Biochemist: How does a nanobody grip a surface that mixes acidic side chains, exposed backbone and proline-rich loops, when every polar group it buries must give up water? The target is the peptide methionine sulfoxide reductase MsrB.

Target: MGGEKVVKTEAEWRAQLTPEQYRVTREHGTERACTGAYWNTKDNGVYVCVCCDQPLFDSLSKFDSGTGWPSFAEPVADEHVSTRTDRSHFMVRTEILCSRCDAHLGHVFPDGPPPHGLRYCLNSVALKLVPRSEPGQKK

Starting nanobody: QVQLVESGGGLVQAGGSLRLSCAASGFAVSTVATYWYRQAPGKEREWVAAITSGTGITEYADSVKGRFTISRDNAKNTVYLQMNSLKPEDTAVYYCYVPLHEDYWGQGTQVTVSA

Structural biologist: Numbering runs sequentially along each chain, without an antibody scheme. All structures are computed, and each substitution's effect is inferred from them rather than measured. We compare each variant with the baseline, the best design so far.

Biochemist: True or false: T31D+A50S+T55I+I57S would outperform the starting baseline.

Structural biologist: The binder's Thr31 shares a backbone hydrogen bond with target Asp78, Thr55 hydrogen-bonds to target Glu74, and Ile57 rests on target Leu60, which Ala50 grazes. False: it is predicted to do far worse. No reliable pose emerges, so blame is hard to assign.

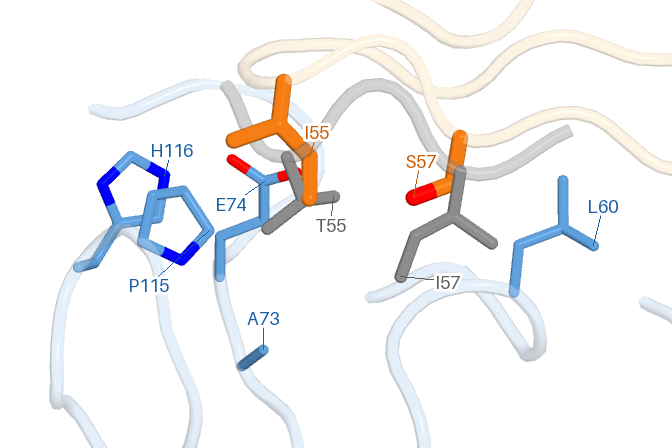
T55I and I57S near target Leu60 and Glu74, with old side chains gray, new ones orange and target residues blue. Each close-up shows one of several predicted models, with close polar atoms joined by dashes; the text follows the consensus of the predictions, so the two can differ.

Biochemist: How does binding shift, if at all, with G54D+Y97G?

Structural biologist: Gly54 in CDR2 bonds through its backbone to target Glu74; Tyr97 in CDR3 has no steady partner. Predicted binding drops sharply, without a dependable pose. Aspartate may repel that glutamate, though removing the tyrosine could also matter.

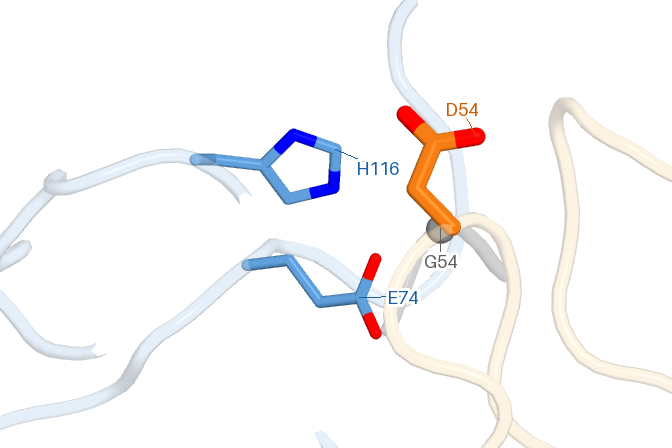
G54D beside target Glu74 and His116.

Biochemist: Would I regret ordering A33K+T52I+Y97L+L100Q?

Structural biologist: Ala33 pairs backbones with target Val76, Thr52 touches target Leu60 and bonds to Glu74, Leu100's backbone bonds to target His80, and Tyr97 lacks a steady contact. Probably: modelled binding gets much worse. The placement is uncertain, but lysine may crowd the backbone pairing.

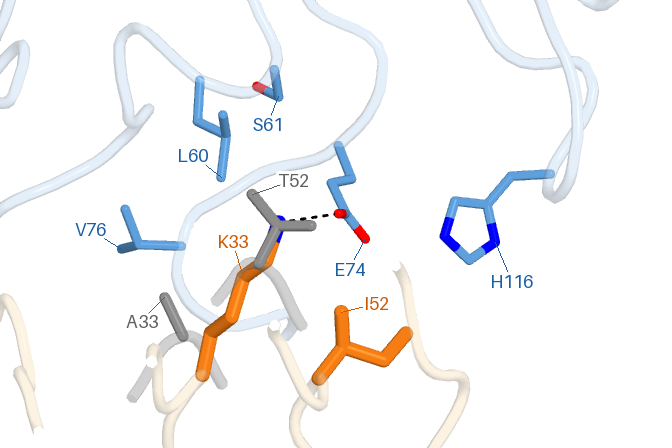
A33K and T52I near target Leu60, Glu74 and Val76.

Biochemist: How does I57V+E59L+L100P+D103L compare in affinity?

Structural biologist: Ile57 and Glu59 lean on target Leu60, Leu100 bonds to target His80, and Asp103 brushes the target's tail. It falls far short in the prediction. With no trustworthy pose, I can only suspect that proline, lacking an amide hydrogen, disturbs the backbone bonding.

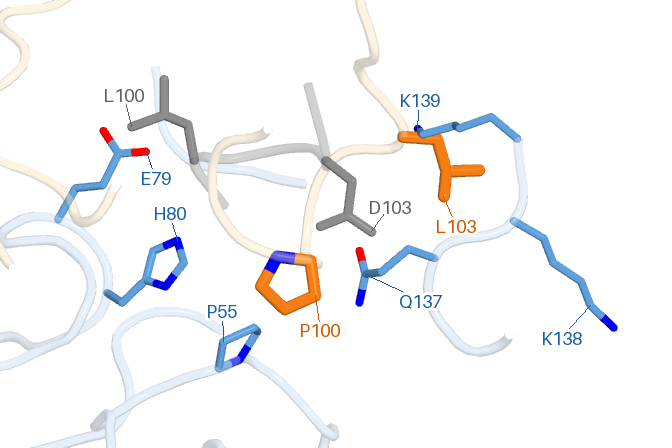
D103L and L100P laid onto the earlier pose, near target Pro55, His80 and Gln137.

Biochemist: True or false: T55Y would outperform the baseline.

Structural biologist: Thr55 bonds to target Glu74 by side chain and backbone, and touches Pro115. True, it is predicted to outperform it and becomes the baseline. Tyrosine keeps the backbone bond, spreads across target Ala73, Glu74, Pro114, Pro115 and His116, and bonds to Pro113's backbone. Aromatic rings stack well against prolines, which probably outweighs the lost side-chain bond.

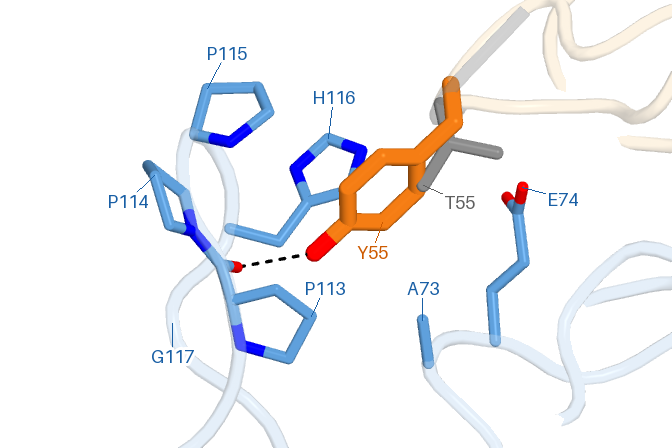
T55Y among target Glu74 and Pro113 through His116.

Biochemist: Which way does binding move with H101S+D103Y?

Structural biologist: In CDR3, His101 touches target Gly2 and bonds through its backbone to Glu79, while Asp103 holds nothing steadily. Predicted binding moves upward, and both are carried forward. Ser101's backbone bonds to target His80, while Tyr103 lies against target Pro55, Gly136 and Gln137 and bonds to Asp53's backbone. That added surface plausibly helps, but neither substitution is isolated.

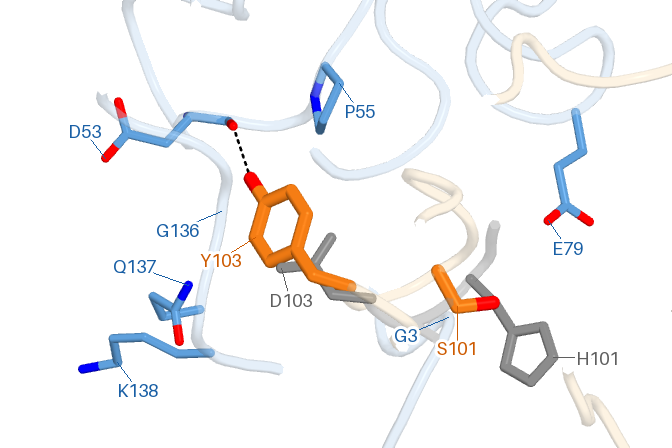
H101S and D103Y near target Asp53, Pro55, Glu79 and Gln137.

Biochemist: Is A33T something I'd regret ordering?

Structural biologist: Ala33 in CDR1 pairs its backbone with target Val76. Probably: expected binding gets much worse. Threonine retains the pairing and even adds a bond to that valine, so the local contacts don't explain it. Bonds from the binder's Ser53 and Glu59 disappear, perhaps because the branched side chain nudges the fit.

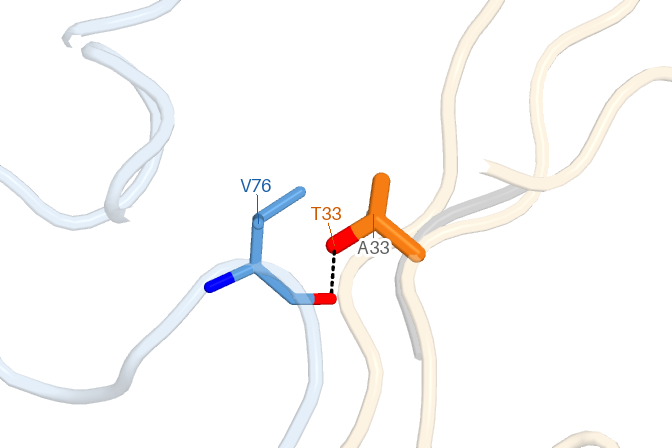
A33T beside target Val76.

Biochemist: Where does V32T+Y103T stand against the baseline?

Structural biologist: Val32 sits against target Ala77, and Tyr103 reaches target Asp53, Pro55, Gly136 and Gln137. Its predicted affinity falls far short. Thr32 still meets the alanine, but Thr103 reaches only the glutamine. Losing the ring's coverage is a likely cost, though added polarity at 32 may contribute.

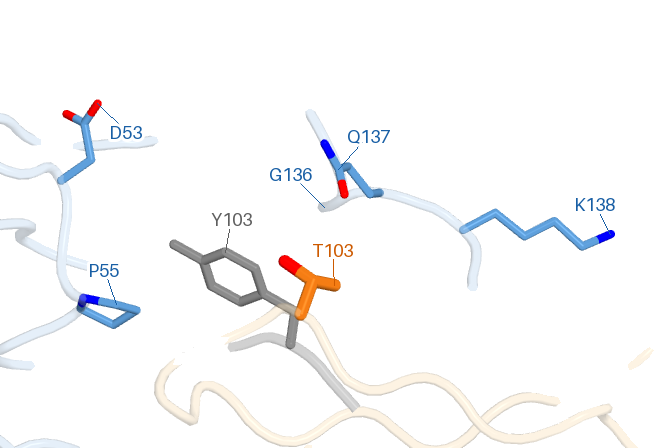
Y103T near target Asp53, Pro55, Gly136 and Gln137.

Biochemist: True or false: G54K would beat the baseline.

Structural biologist: Gly54 offers only its backbone bond to target Glu74. False, they roughly tie in the prediction, so glycine stays. Lysine adds a salt bridge to target Asp78 and a backbone bond to His116, but the binder's Thr31 and Ser53 lose contacts. An exposed salt bridge may barely repay the water it displaces.

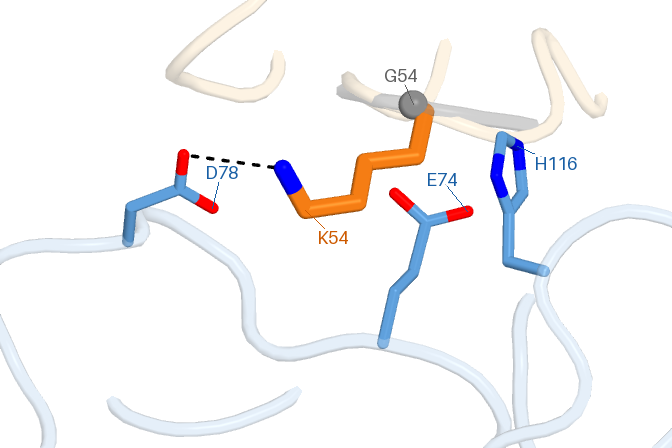
G54K near target Glu74, Asp78 and His116.

Biochemist: Does binding shift with A50S+Y55K+Y97W+S101H?

Structural biologist: Ala50 grazes target Leu60, Tyr55 covers the proline loop, Tyr97 now meets target Pro135 and Gly136, and Ser101 meets target Gly2 and His80. Computed binding shifts steeply downward. No credible pose remains; losing the ring at 55 is one suspect among several.

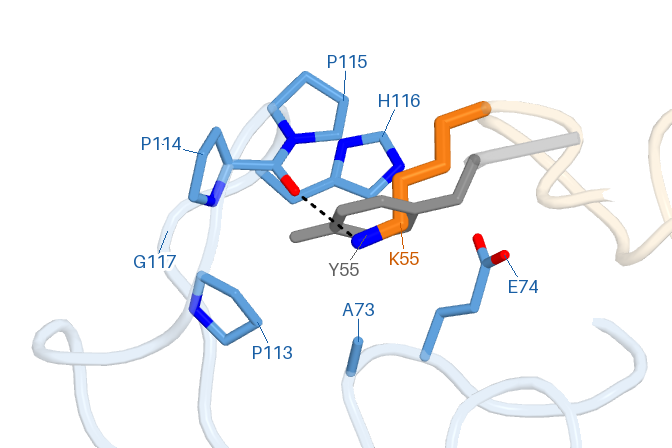
Y55K near target Glu74, Pro114 and Pro115.

Biochemist: Would V32L+G54I be a regrettable order?

Structural biologist: Val32 touches target Ala77, and Gly54 bonds to target Glu74. Probably: predicted binding gets worse. Both contacts survive, and Ile54 adds contact with target His116, so there is no obvious explanation. Either bulkier residue might strain its loop.

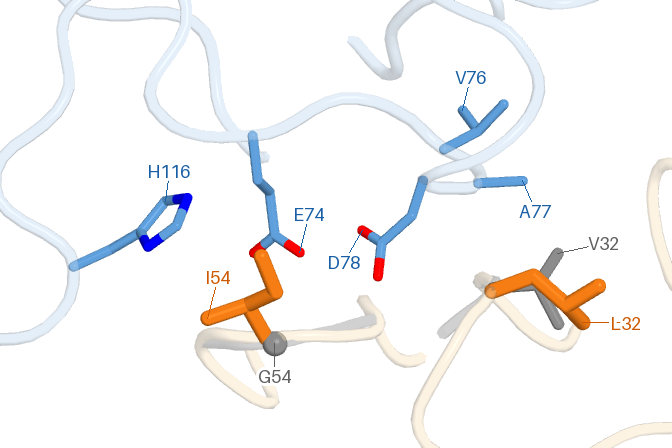
G54I and V32L near target Glu74, Ala77 and His116.

Biochemist: How does E102D compare?

Structural biologist: Glu102 in CDR3 only skims target Met1, Gly2 and Lys138. The modelled affinity closely matches the baseline, which stays. Aspartate skims target Gln137 and Lys138, so shortening a loosely engaged acid seems to matter little.

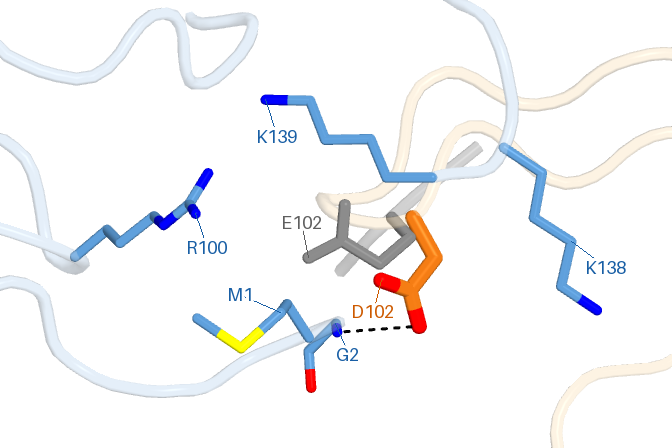
E102D near target Met1, Gly2 and Lys138.

Biochemist: True or false: Y55N would outperform the baseline.

Structural biologist: Tyr55 spans target Ala73, Glu74 and Pro113 through His116. False, it is predicted to underperform badly. Asparagine bonds to target Glu74 and His116, but of the prolines it touches only Pro115. Hydrogen bonds apparently cannot replace the ring's broad contact.

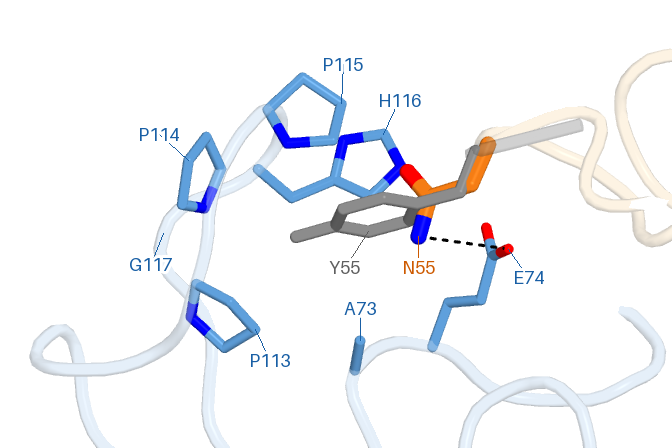
Y55N near target Glu74, Pro115 and His116.

Biochemist: What happens to binding with G54K+P99M+E102D+Y104F?

Structural biologist: Gly54 bonds to target Glu74, Pro99 touches target Pro55, Glu102 skims the target's termini, and Tyr104 has no steady partner. Predicted binding shifts upward, and all four enter the baseline. Met99 reaches target Val46 and Val76 as well as Pro55. Lys54 bridges to target Asp78, Asp102 engages target Lys138 and Lys139, and Phe104 remains unengaged. Since G54K and E102D each tie alone, methionine filling a hydrophobic patch is the likeliest reason, although the substitutions may cooperate.

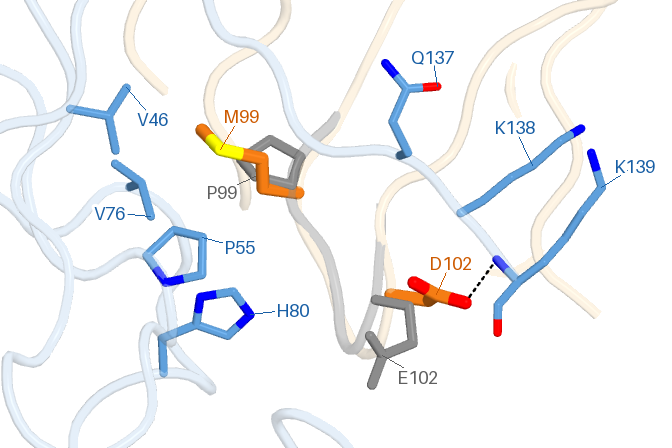
P99M and E102D near target Val46, Pro55, Val76 and Lys138.

Biochemist: Would I regret Y55R+G56S+D102K+Y103K?

Structural biologist: Tyr55 covers the proline loop, Gly56 grazes target Glu74, Asp102 meets target Lys138 and Lys139, and Tyr103 lies on target Pro55, Gly136 and Gln137. Probably: computed binding gets much worse. Arg55 retains part of the loop contact, Lys103 touches only target Gly136, and Ser56 and Lys102 hold nothing steadily. Two rings are gone, and the target's lysine-bearing tail may repel the new lysines.

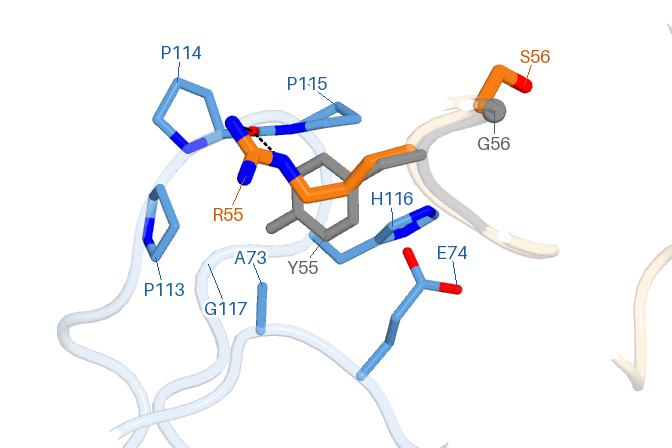
Y55R and G56S near target Glu74, Pro113 and Pro115.

Biochemist: How does V32L+Y97T measure up?

Structural biologist: Val32 touches target Ala77; Tyr97 rests on target Pro135 and bonds to Gly136's backbone. It falls far short in predicted affinity. Leu32 keeps its contact, but Thr97 appears too short to reach the tail. The binder's Thr31 also loses its bond to target Asp78, so either substitution could be responsible.

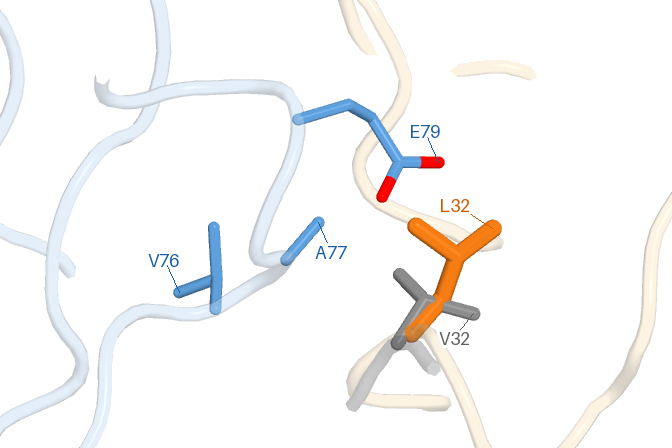
V32L near target Val76, Ala77 and Glu79.

Biochemist: True or false: S53A+S101F would outperform the baseline.

Structural biologist: Ser53 bonds to target Glu74 by side chain and backbone, and Ser101 touches target Gly2. False, the two are expected to tie, and the baseline stays. Ala53 keeps the backbone bond, while Phe101 merely brushes the target's N-terminus and His80. Neither hydroxyl seems essential, unless opposing effects cancel.

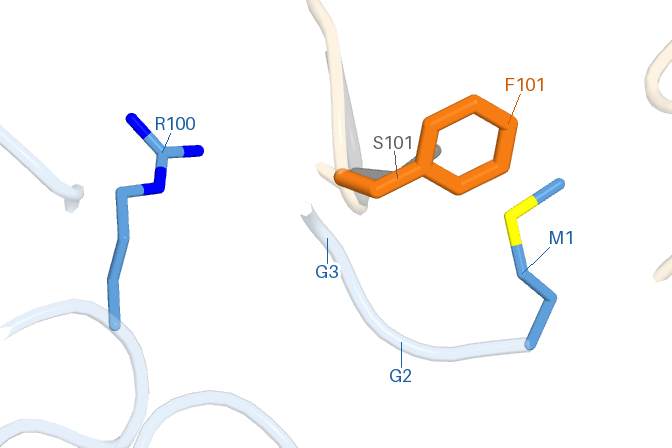
S101F near target Met1, Gly2 and Gly3.

Biochemist: How does binding respond to T52L+Y55E+L100Q+S101P?

Structural biologist: Thr52 meets target Leu60 and Glu74, Tyr55 covers the proline loop, Leu100 bonds to target His80, and Ser101 touches target Gly2. Modelled binding shifts downward. Leu52 gains contact with target Asp58 and Ser61 but loses its hydrogen bond, Gln100 bonds to target Glu79, and Pro101's backbone bonds to target His80. Glu55 gives up most of the loop and sits close to target Glu74, so lost coverage and repulsion probably outweigh the gains.

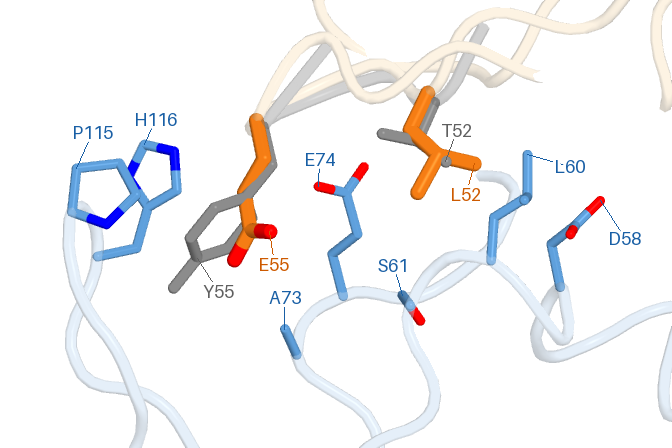
Y55E and T52L near target Leu60, Glu74 and Pro115.

Biochemist: Which design comes out best overall?

Structural biologist: The one carrying G54K+T55Y+P99M+H101S+E102D+D103Y+Y104F. It is predicted to bind far better than the start, with a confidently modelled interface.

Final nanobody: QVQLVESGGGLVQAGGSLRLSCAASGFAVSTVATYWYRQAPGKEREWVAAITSKYGITEYADSVKGRFTISRDNAKNTVYLQMNSLKPEDTAVYYCYVMLSDYFWGQGTQVTVSA

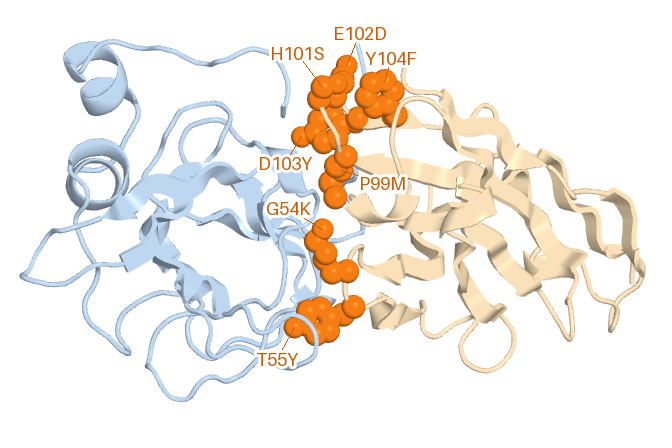
The final complex, with the target pale blue, the binder pale orange and side chains that differ from the start as orange spheres.

Biochemist: So what does this target want from a binder?

Structural biologist: The predictions favor broad side-chain contact around a core of backbone hydrogen bonds. CDR1 pairs with target Val76 and Asp78, preferring small alanine at 33 to threonine, while binder positions 52 to 55 surround target Glu74. The clearest preference is tyrosine at 55, against the target's proline loop.

With less certainty, since these positions change in company, they favor tyrosines at 97 and 103 along the target's tail, a flexible hydrophobe at 99 between target Val46, Pro55 and Val76, and valine retained at 32. Binder positions 53, 101 and 102 look more forgiving, and lysine is tolerated at 54.

They argue against trading those tyrosines for small or charged residues, placing acids beside target Glu74, and enlarging position 33. An extra hydrogen bond or salt bridge does not by itself promise better predicted binding.